A helical minibinder against an EF-hand domain-containing protein

The starting design was a helical minibinder of 93 residues, modelled against an EF-hand domain-containing protein from Rhodanobacteraceae.

Target sequence: MRKSLLLILPLFGMTFFPAYAQSTSDQRNRVVQELRSRFAKADTDGDGGLTREEAKAMPRVASHFADIDTDRDGKVSLEEIGRYLAAQRGK

Starting design: SPEEDIGEILLFLWLLATLVMFAEDAPDGSYLEKAKRLAILLMEDLVRLAPRLEPYKERIKEAFKKAKTPDDFKEVVKSVKAEMNEVIKKLAQ

In silico complex, binder last:
């Protein structure tokens, strides 16, 4: 059975990223899990948000930090990165 | 259904944008071959899940195979995004 509703999950927030990773093809899951792994490695505090200093481990995130940190709390979440990437595919 | 195919395309484009980020994080090109391989496999998955996209499969796969630098890869993804956005517009009519 095709899981078409799961194909839009990355567009709607961080609660969909984990569920998406569990229900997608091996190749889709591999890309999502690599993103999660890179985020977790950069998030040295483990608090779910990258400071500007922590974001240096993900150079593209660091170079666009202000654009990604939309609520300007000085931290970038995986959900904000996902939304940024979604906006990039439209350009 | 067209709605399901639009969803598949949007996820595909999101995954390609993620691969561009990974490739650019390694400007020496050390990630390039992995990014190309994954992009090709993602295209195959897209067509399997959305068979109406079969006419696009081989040309897009060949475009990824020809990329020699992270900048080439980014340009291929940009071209694919433009083409798939036109497909989405037609499906949404």
């Amino acid at each position: 059975m095709r899981k078409s509703l799961l194909l839009i999950l990355p567009l709607f927030g961080m609660t969909f990223f984990p569920a998406y990773a569990q229900s997608t093809s091996d190749q889709r899951n591999r890309v999502v899990q690599e993103l999660r792994s890179r985020f977790a490695k950069a998030d040295t505090d483990g608090d779910g948000g990258l400071t500007r200093e922590e974001a240096k481990a993900m150079p593209r995130v660091a170079s666009h930090f202000a654009d990604i940190d939309t609520d300007r709390d000085g931290k970038v979440s995986l959900e904000e990165i996902g939304r940024y990437l979604a906006a990039q595919r439209g350009k | 259904s067209p709605e399901e195919d639009i969803g598949e395309i949007l996820l595909f484009l999101w995954l390609l944008a993620t691969l561009v980020m990974f490739a650019e994080d390694a400007p020496d090109g050390s990630y390039l071959e992995k990014a190309k391989r994954l992009a090709i496999l993602l295209m195959e998955d897209l067509v399997r899940l959305a068979p109406r996209l079969e006419p696009y499969k081989e040309r897009i796969k060949e475009a990824f195979k020809k990329a020699k630098t992270p900048d080439d890869f980014k340009e291929v993804v940009k071209s694919v995004k433009a083409e798939m956005n036109e497909v989405i517009k037609k499906l949404a009519q």

The binder's first helix supplied most of the interface. Its W14, L15, T18, L19, M21 and F22 covered a largely nonpolar surface around target V31, L35 and L85. Acidic binder residues met target arginines at the margins: E4 and D5 paired with R2, E8 with R28, E24 with R60, and D25 with R38. The second helix ran along the target from S25 to E34, and the fourth reached target Q88 and R89.

All structures and binding effects described here were computed, so they are plausible estimates and not measurements. Each step made one mutation in the current lead, which was at first the starting design.

1. A50V ranked far worse than the starting design. Binder A50 lay in a loop and had no consistent contact with the target, yet with valine there the complex could not be modelled reliably. The contacts do not explain this, though a branched side chain may have fitted poorly into the binder's own loop.

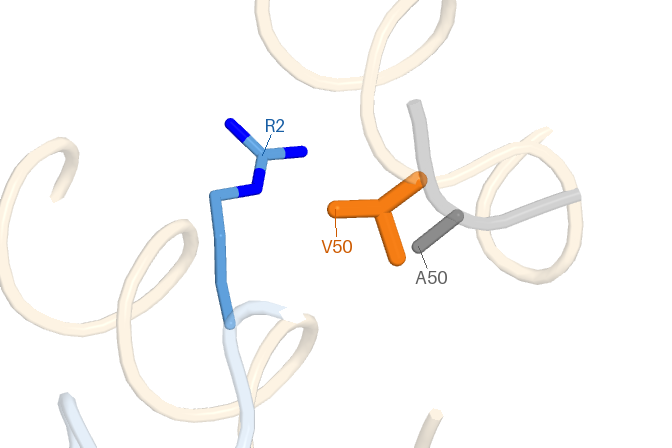
A50V near target R2, with the old side chain in gray, the new one in orange and the target in blue. The close-ups each come from a single predicted structure, whose polar contacts are dashed; a bond that most other predictions lack is treated as absent in the text.

2. W14F was predicted to be tolerated, with no clear gain, and was not kept. In the first helix, the tryptophan had rested against target L35, G82, L85 and A86 and hydrogen-bonded to the backbone of G82. Phenylalanine still met G82, L85 and A86 but gave up L35 and the hydrogen bond, and the backbone of binder L10 lost its bond to target R89. A smaller aromatic ring apparently covered enough of this surface.

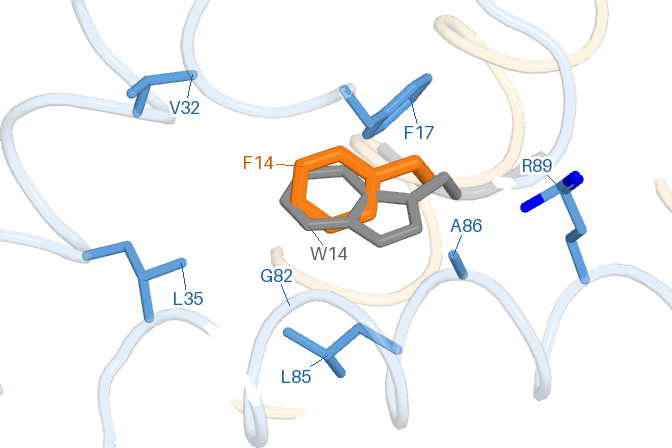
W14F among target L35, G82, L85, A86 and R89.

3. M21E was predicted to be severely damaging. The methionine, in the first helix, had lain against target R60 and L85. Glutamate kept both neighbours and added a salt bridge to R60, while the backbone bond from binder L10 to target R89 disappeared. A carboxylate is costly to strip of water, and beside a leucine that cost may have outweighed the new ion pair.

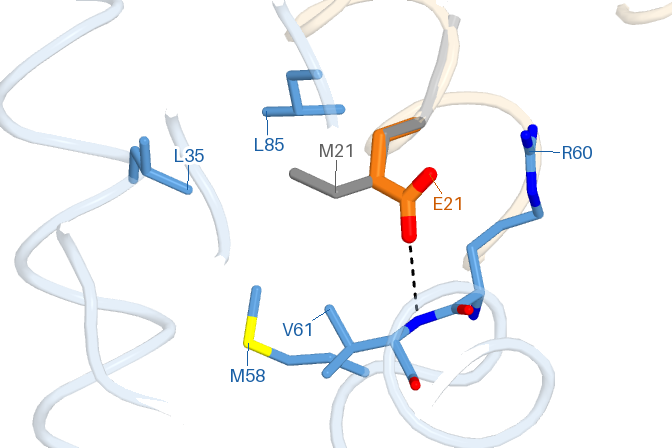
M21E with target L35, M58, R60, V61 and L85.

4. With D45R, the design ranked far worse. The aspartate in the second helix had formed a hydrogen bond with target S25, whereas the arginine variant had no dependable placement on the target. A long side chain probably could not reproduce that close polar contact, and a positive charge near target R28 may have added to the difficulty.

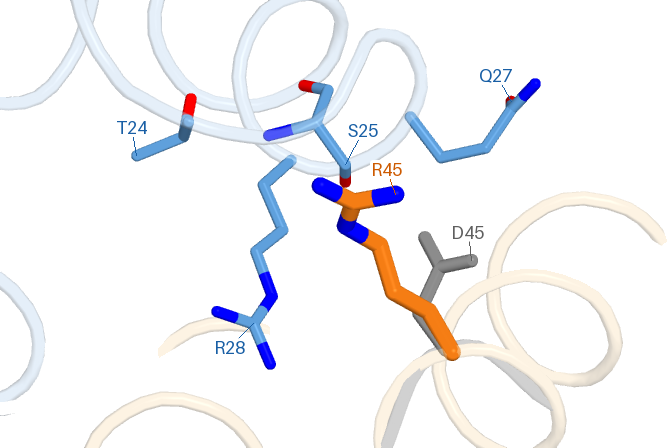
D45R laid onto the earlier design's pose, beside target T24, S25, Q27 and R28.

5. W14H ranked about level with the current lead, which kept its tryptophan. Histidine retained target G82 and A86 and picked up F12, but lost L35, L85 and the hydrogen bond to G82. The backbone bond between binder L10 and target R89 was again absent. Together with step 2, this suggested that the site accepted flat rings of differing size and polarity, however extensive the tryptophan's contacts looked.

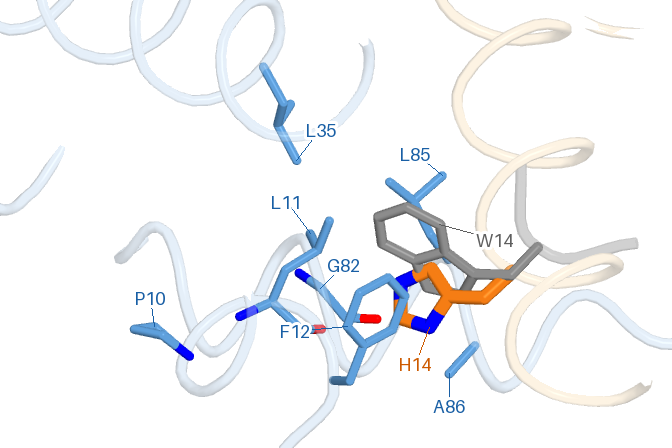
W14H with target F12, L35, G82, L85 and A86.

6. The prediction for V20A was strongly damaging. Although it belonged to the first helix, V20 had made no persistent contact with the target, and shortening it left the arrangement of the complex uncertain. No lost contact accounts for this. The valine may have supported the binder's own fold, and with it the position of the binding helix.

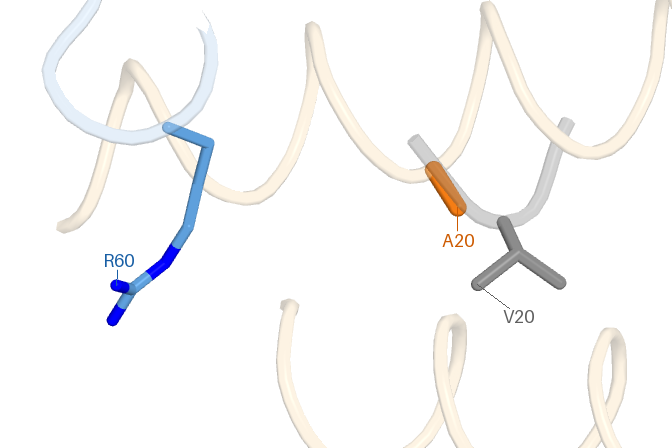
V20A with target R60.

7. L11E also ranked far worse. The leucine, in the first helix, had leaned against target R28. Glutamate might have been expected to pair with that arginine, but no trustworthy binding geometry emerged. Possibly the site was too enclosed for a charged group, or another acid was unwelcome one turn from binder E8.

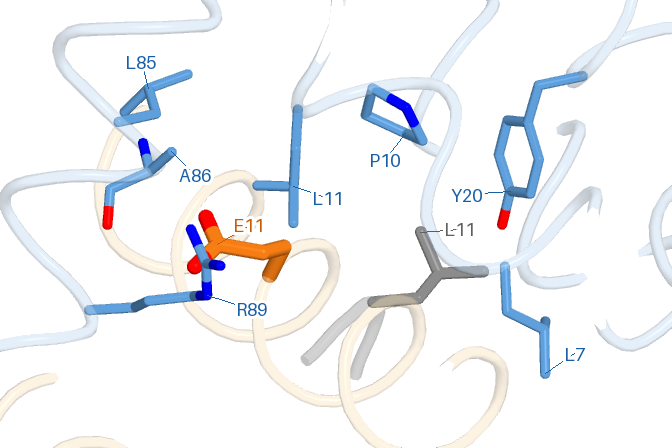
L11E laid onto the earlier design's pose, with target L7, P10, Y20 and R89.

8. D45E, though chemically conservative, was predicted to be highly damaging. Where aspartate had hydrogen-bonded to target S25, glutamate left the binder without a well-defined position. Because the charge was unchanged and the side chain only one methylene longer, this result and step 4 pointed to a need for aspartate's short reach or particular geometry.

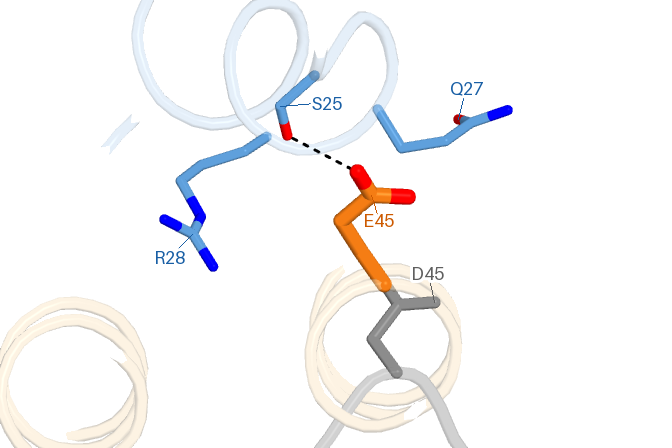
D45E beside target S25, Q27 and R28.

9. L11A was predicted to be advantageous, and the variant became the current lead. Leucine had pressed against target R28, while alanine only grazed it, so added contact at this position was not the explanation. A small, neutral residue that favors helices may have let the surfaces settle together more easily. The comparison also suggested that the damage in step 7 came from introducing glutamate, since the leucine itself was dispensable.

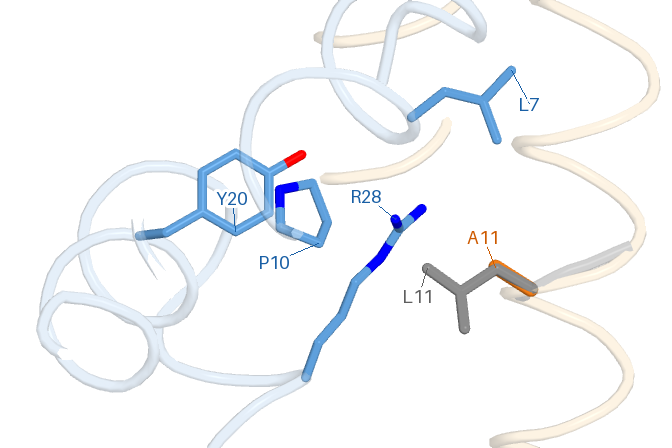
L11A with target L7, P10, Y20 and R28.

10. L49K, made in the lead that now carried A11, ranked about the same and was not adopted. The leucine in the second helix had only brushed target R28. Lysine lay more fully against it, bringing like charges together, while binder D45 gained a salt bridge to the same arginine. The favorable and unfavorable changes may have roughly cancelled.

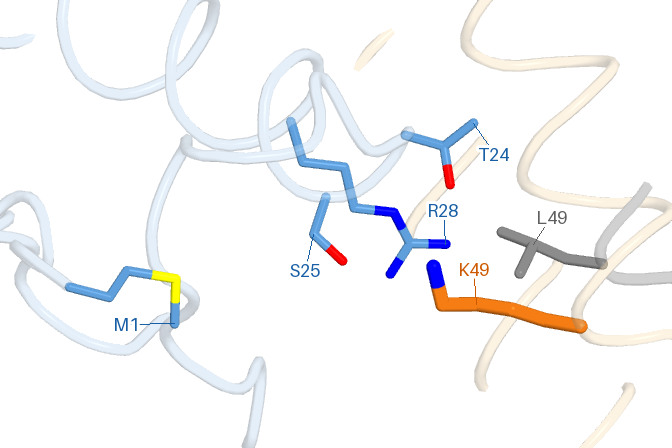
L49K near target M1, T24, S25 and R28.

11. E8M ranked worse than the current lead. The glutamate, early in the first helix, had formed a salt bridge with target R28. Methionine offered only a glancing contact with target Y20, and binder D25 no longer rested against target R60. The ion pair seemed to be worth more than a flexible nonpolar side chain could supply here.

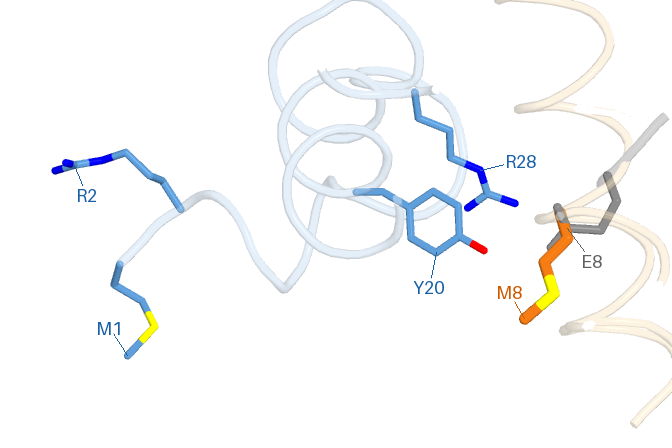
E8M with target M1, R2, Y20 and R28.

12. Y31R was predicted to be very damaging. The tyrosine in the second helix had both lain against target E34 and hydrogen-bonded to it. Arginine could in principle have paired with that glutamate, but the variant could not be placed with any certainty. Charge complementarity was evidently insufficient, perhaps because the ring helped to shape this part of the binder.

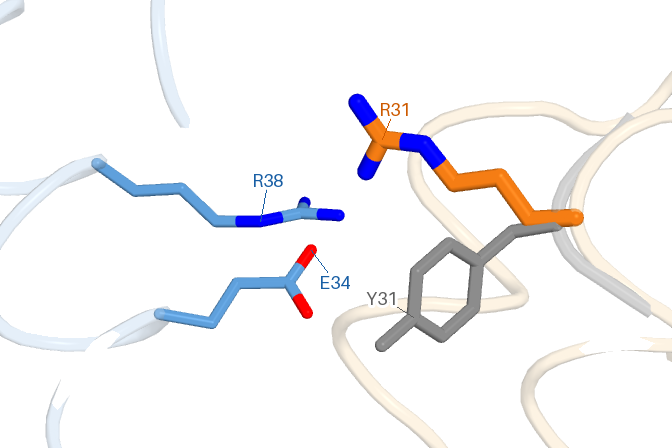
Y31R laid onto the earlier design's pose, next to target E34 and R38.

13. R48S left the ranking essentially unchanged and was not carried forward. The arginine, late in the second helix, had made marginal contact with target T24, and serine made none that lasted. Such indifference to both size and charge was consistent with an exposed position at the edge of the interface.

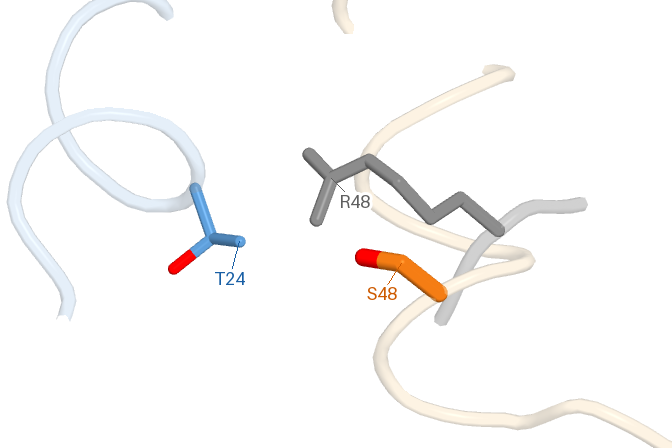
R48S near target T24.

14. M21E, repeated in the A11 background, again ranked far worse. Glutamate formed a salt bridge with target R60 but this time lost methionine's contact with target L85. Binder T18 also withdrew from target L35, and binder D25 no longer lay against target P59 and R60. A salt bridge gained between D25 and target R38, and a contact between binder K78 and target K91, did not compensate. Both backgrounds thus suggested a preference for a nonpolar side chain at position 21.

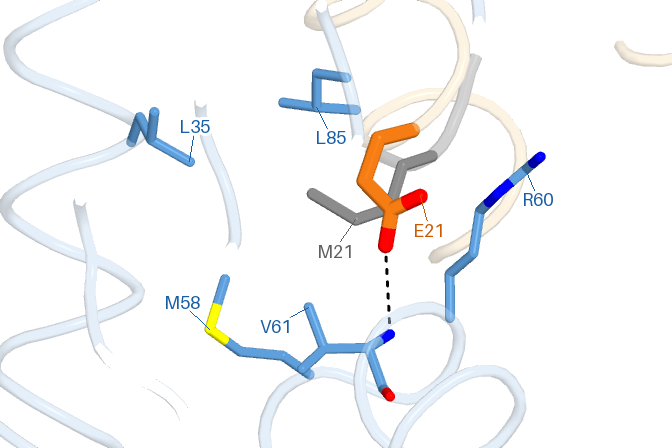
M21E amid target L35, M58, R60, V61 and L85.

15. For E8V, the prediction was severely damaging. Valine removed the carboxylate that had paired with target R28, and the model no longer settled on a credible complex. Both nonpolar replacements of E8 had therefore fared worse, supporting a role for the salt bridge. Valine's lower helix propensity may explain why it cost more than methionine.

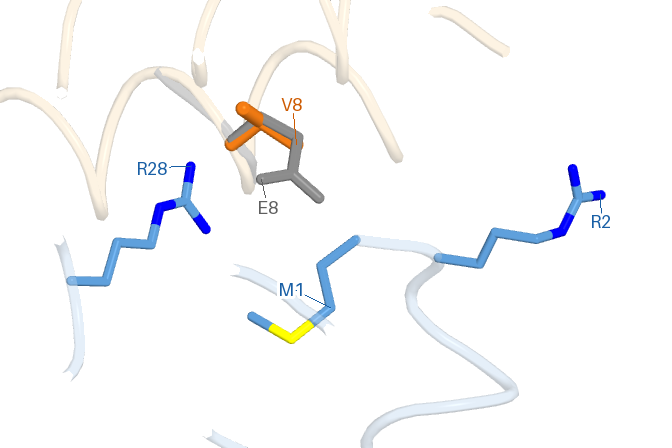
E8V laid onto the earlier design's pose, with target M1, R2 and R28.

16. A17E ranked better and joined L11A in the current lead. The alanine in the first helix had scarcely reached target L85 and Q88. Glutamate lay against both and formed a salt bridge with target R60. Elsewhere, binder N85 gained a hydrogen bond to target R89, while binder E24 and D25 lost some close contact with R60. The longer side chain probably filled unused space while delivering its charge to the arginine. Unlike M21E, it made this ion pair without sacrificing a large nonpolar residue.

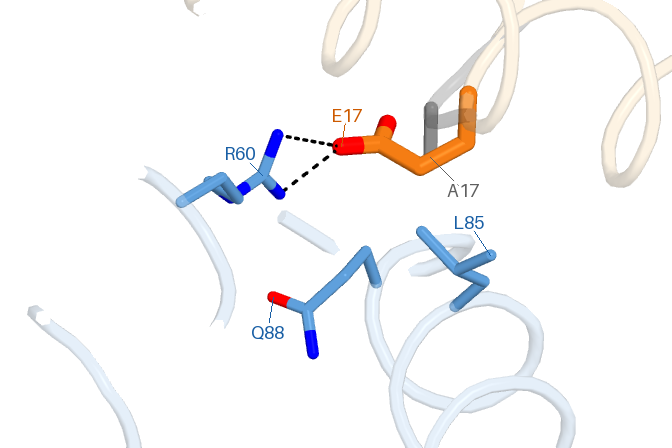
A17E with target R60, L85 and Q88.

17. L19W was predicted to be strongly damaging to the new lead. The leucine in the first helix had sat against target V31, and with tryptophan no reliable binding mode was found. The likeliest reading was steric: a large, rigid indole may not have fitted the space that leucine occupied, even though both are hydrophobic.

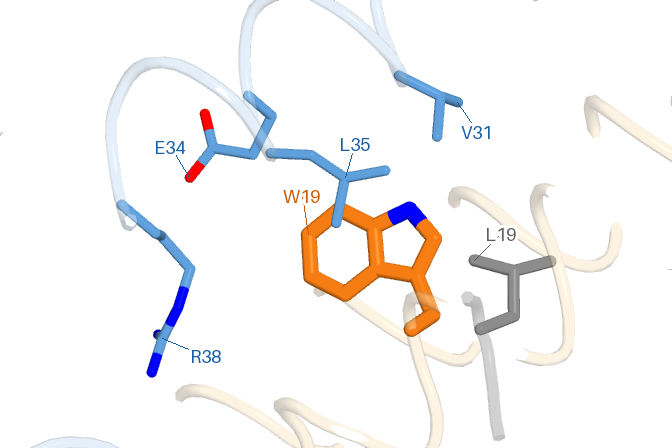
L19W beside target V31, E34, L35 and R38.

18. Y31F was predicted to be tolerated but brought no clear gain, so tyrosine stayed. Without the hydroxyl, the ring lost its hydrogen bond to target E34 and only skimmed E34 and R38. The salt bridges from binder E17 to target R60 and from binder K34 to target E34 disappeared, as did the close fit of binder D45 against target S25. In exchange, binder E17 and the L10 backbone engaged target R89, and binder L38 met target R30. Set beside step 12, this implied that the aromatic ring mattered more than its hydrogen bond.

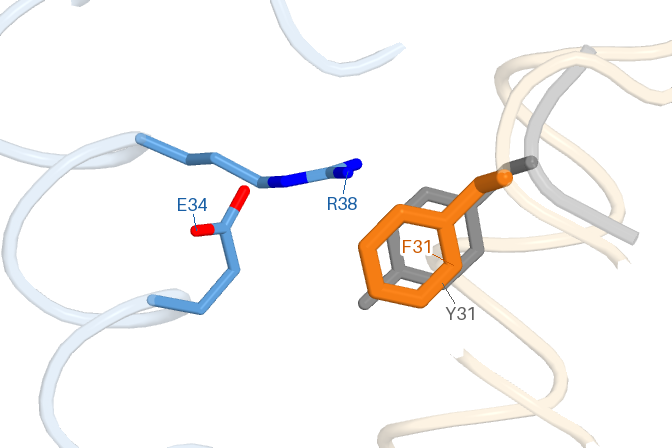
Y31F next to target E34 and R38.

The best design overall carried L11A and A17E. It ranked far better than the starting design, and its interface was predicted with confidence.

Final design: SPEEDIGEILAFLWLLETLVMFAEDAPDGSYLEKAKRLAILLMEDLVRLAPRLEPYKERIKEAFKKAKTPDDFKEVVKSVKAEMNEVIKKLAQ

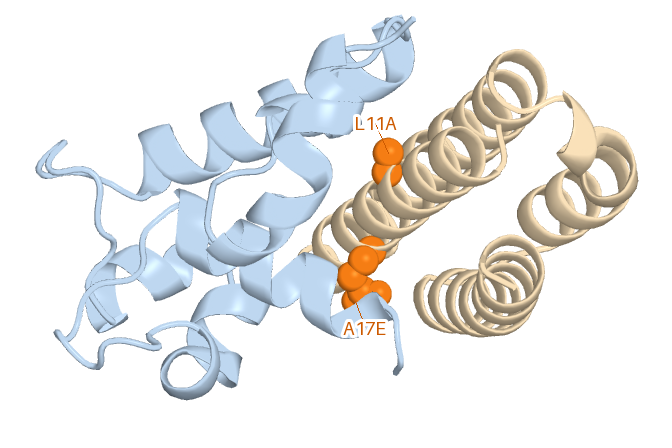
The final complex, with the target in pale blue, the binder in pale orange and the side chains from L11A and A17E as orange spheres.

For this target, the predictions favored a helix presenting a largely nonpolar face to target V31, L35 and L85, through binder W14, L15, T18, L19, M21 and F22. Position 14 accepted each ring tried, whereas leucine was much preferred to tryptophan at 19, and methionine to glutamate at 21. Small, neutral alanine did best at 11. Around that face, the favored binder residues were glutamate at 8 for target R28, glutamate at 17 for target R60, a short aspartate at 45 for target S25, and an aromatic ring at 31 beside target E34. Binder positions 48 and 49 appeared more permissive.

The predictions argued against glutamate at binder positions 11 and 21 and arginine at 31, even with an opposite charge nearby. They also disfavored making E8 nonpolar, lengthening D45, and shrinking V20 or enlarging A50, which may serve the binder's fold. Added charge was predicted to help binding where it extended a small side chain toward a target arginine and left the nonpolar face intact.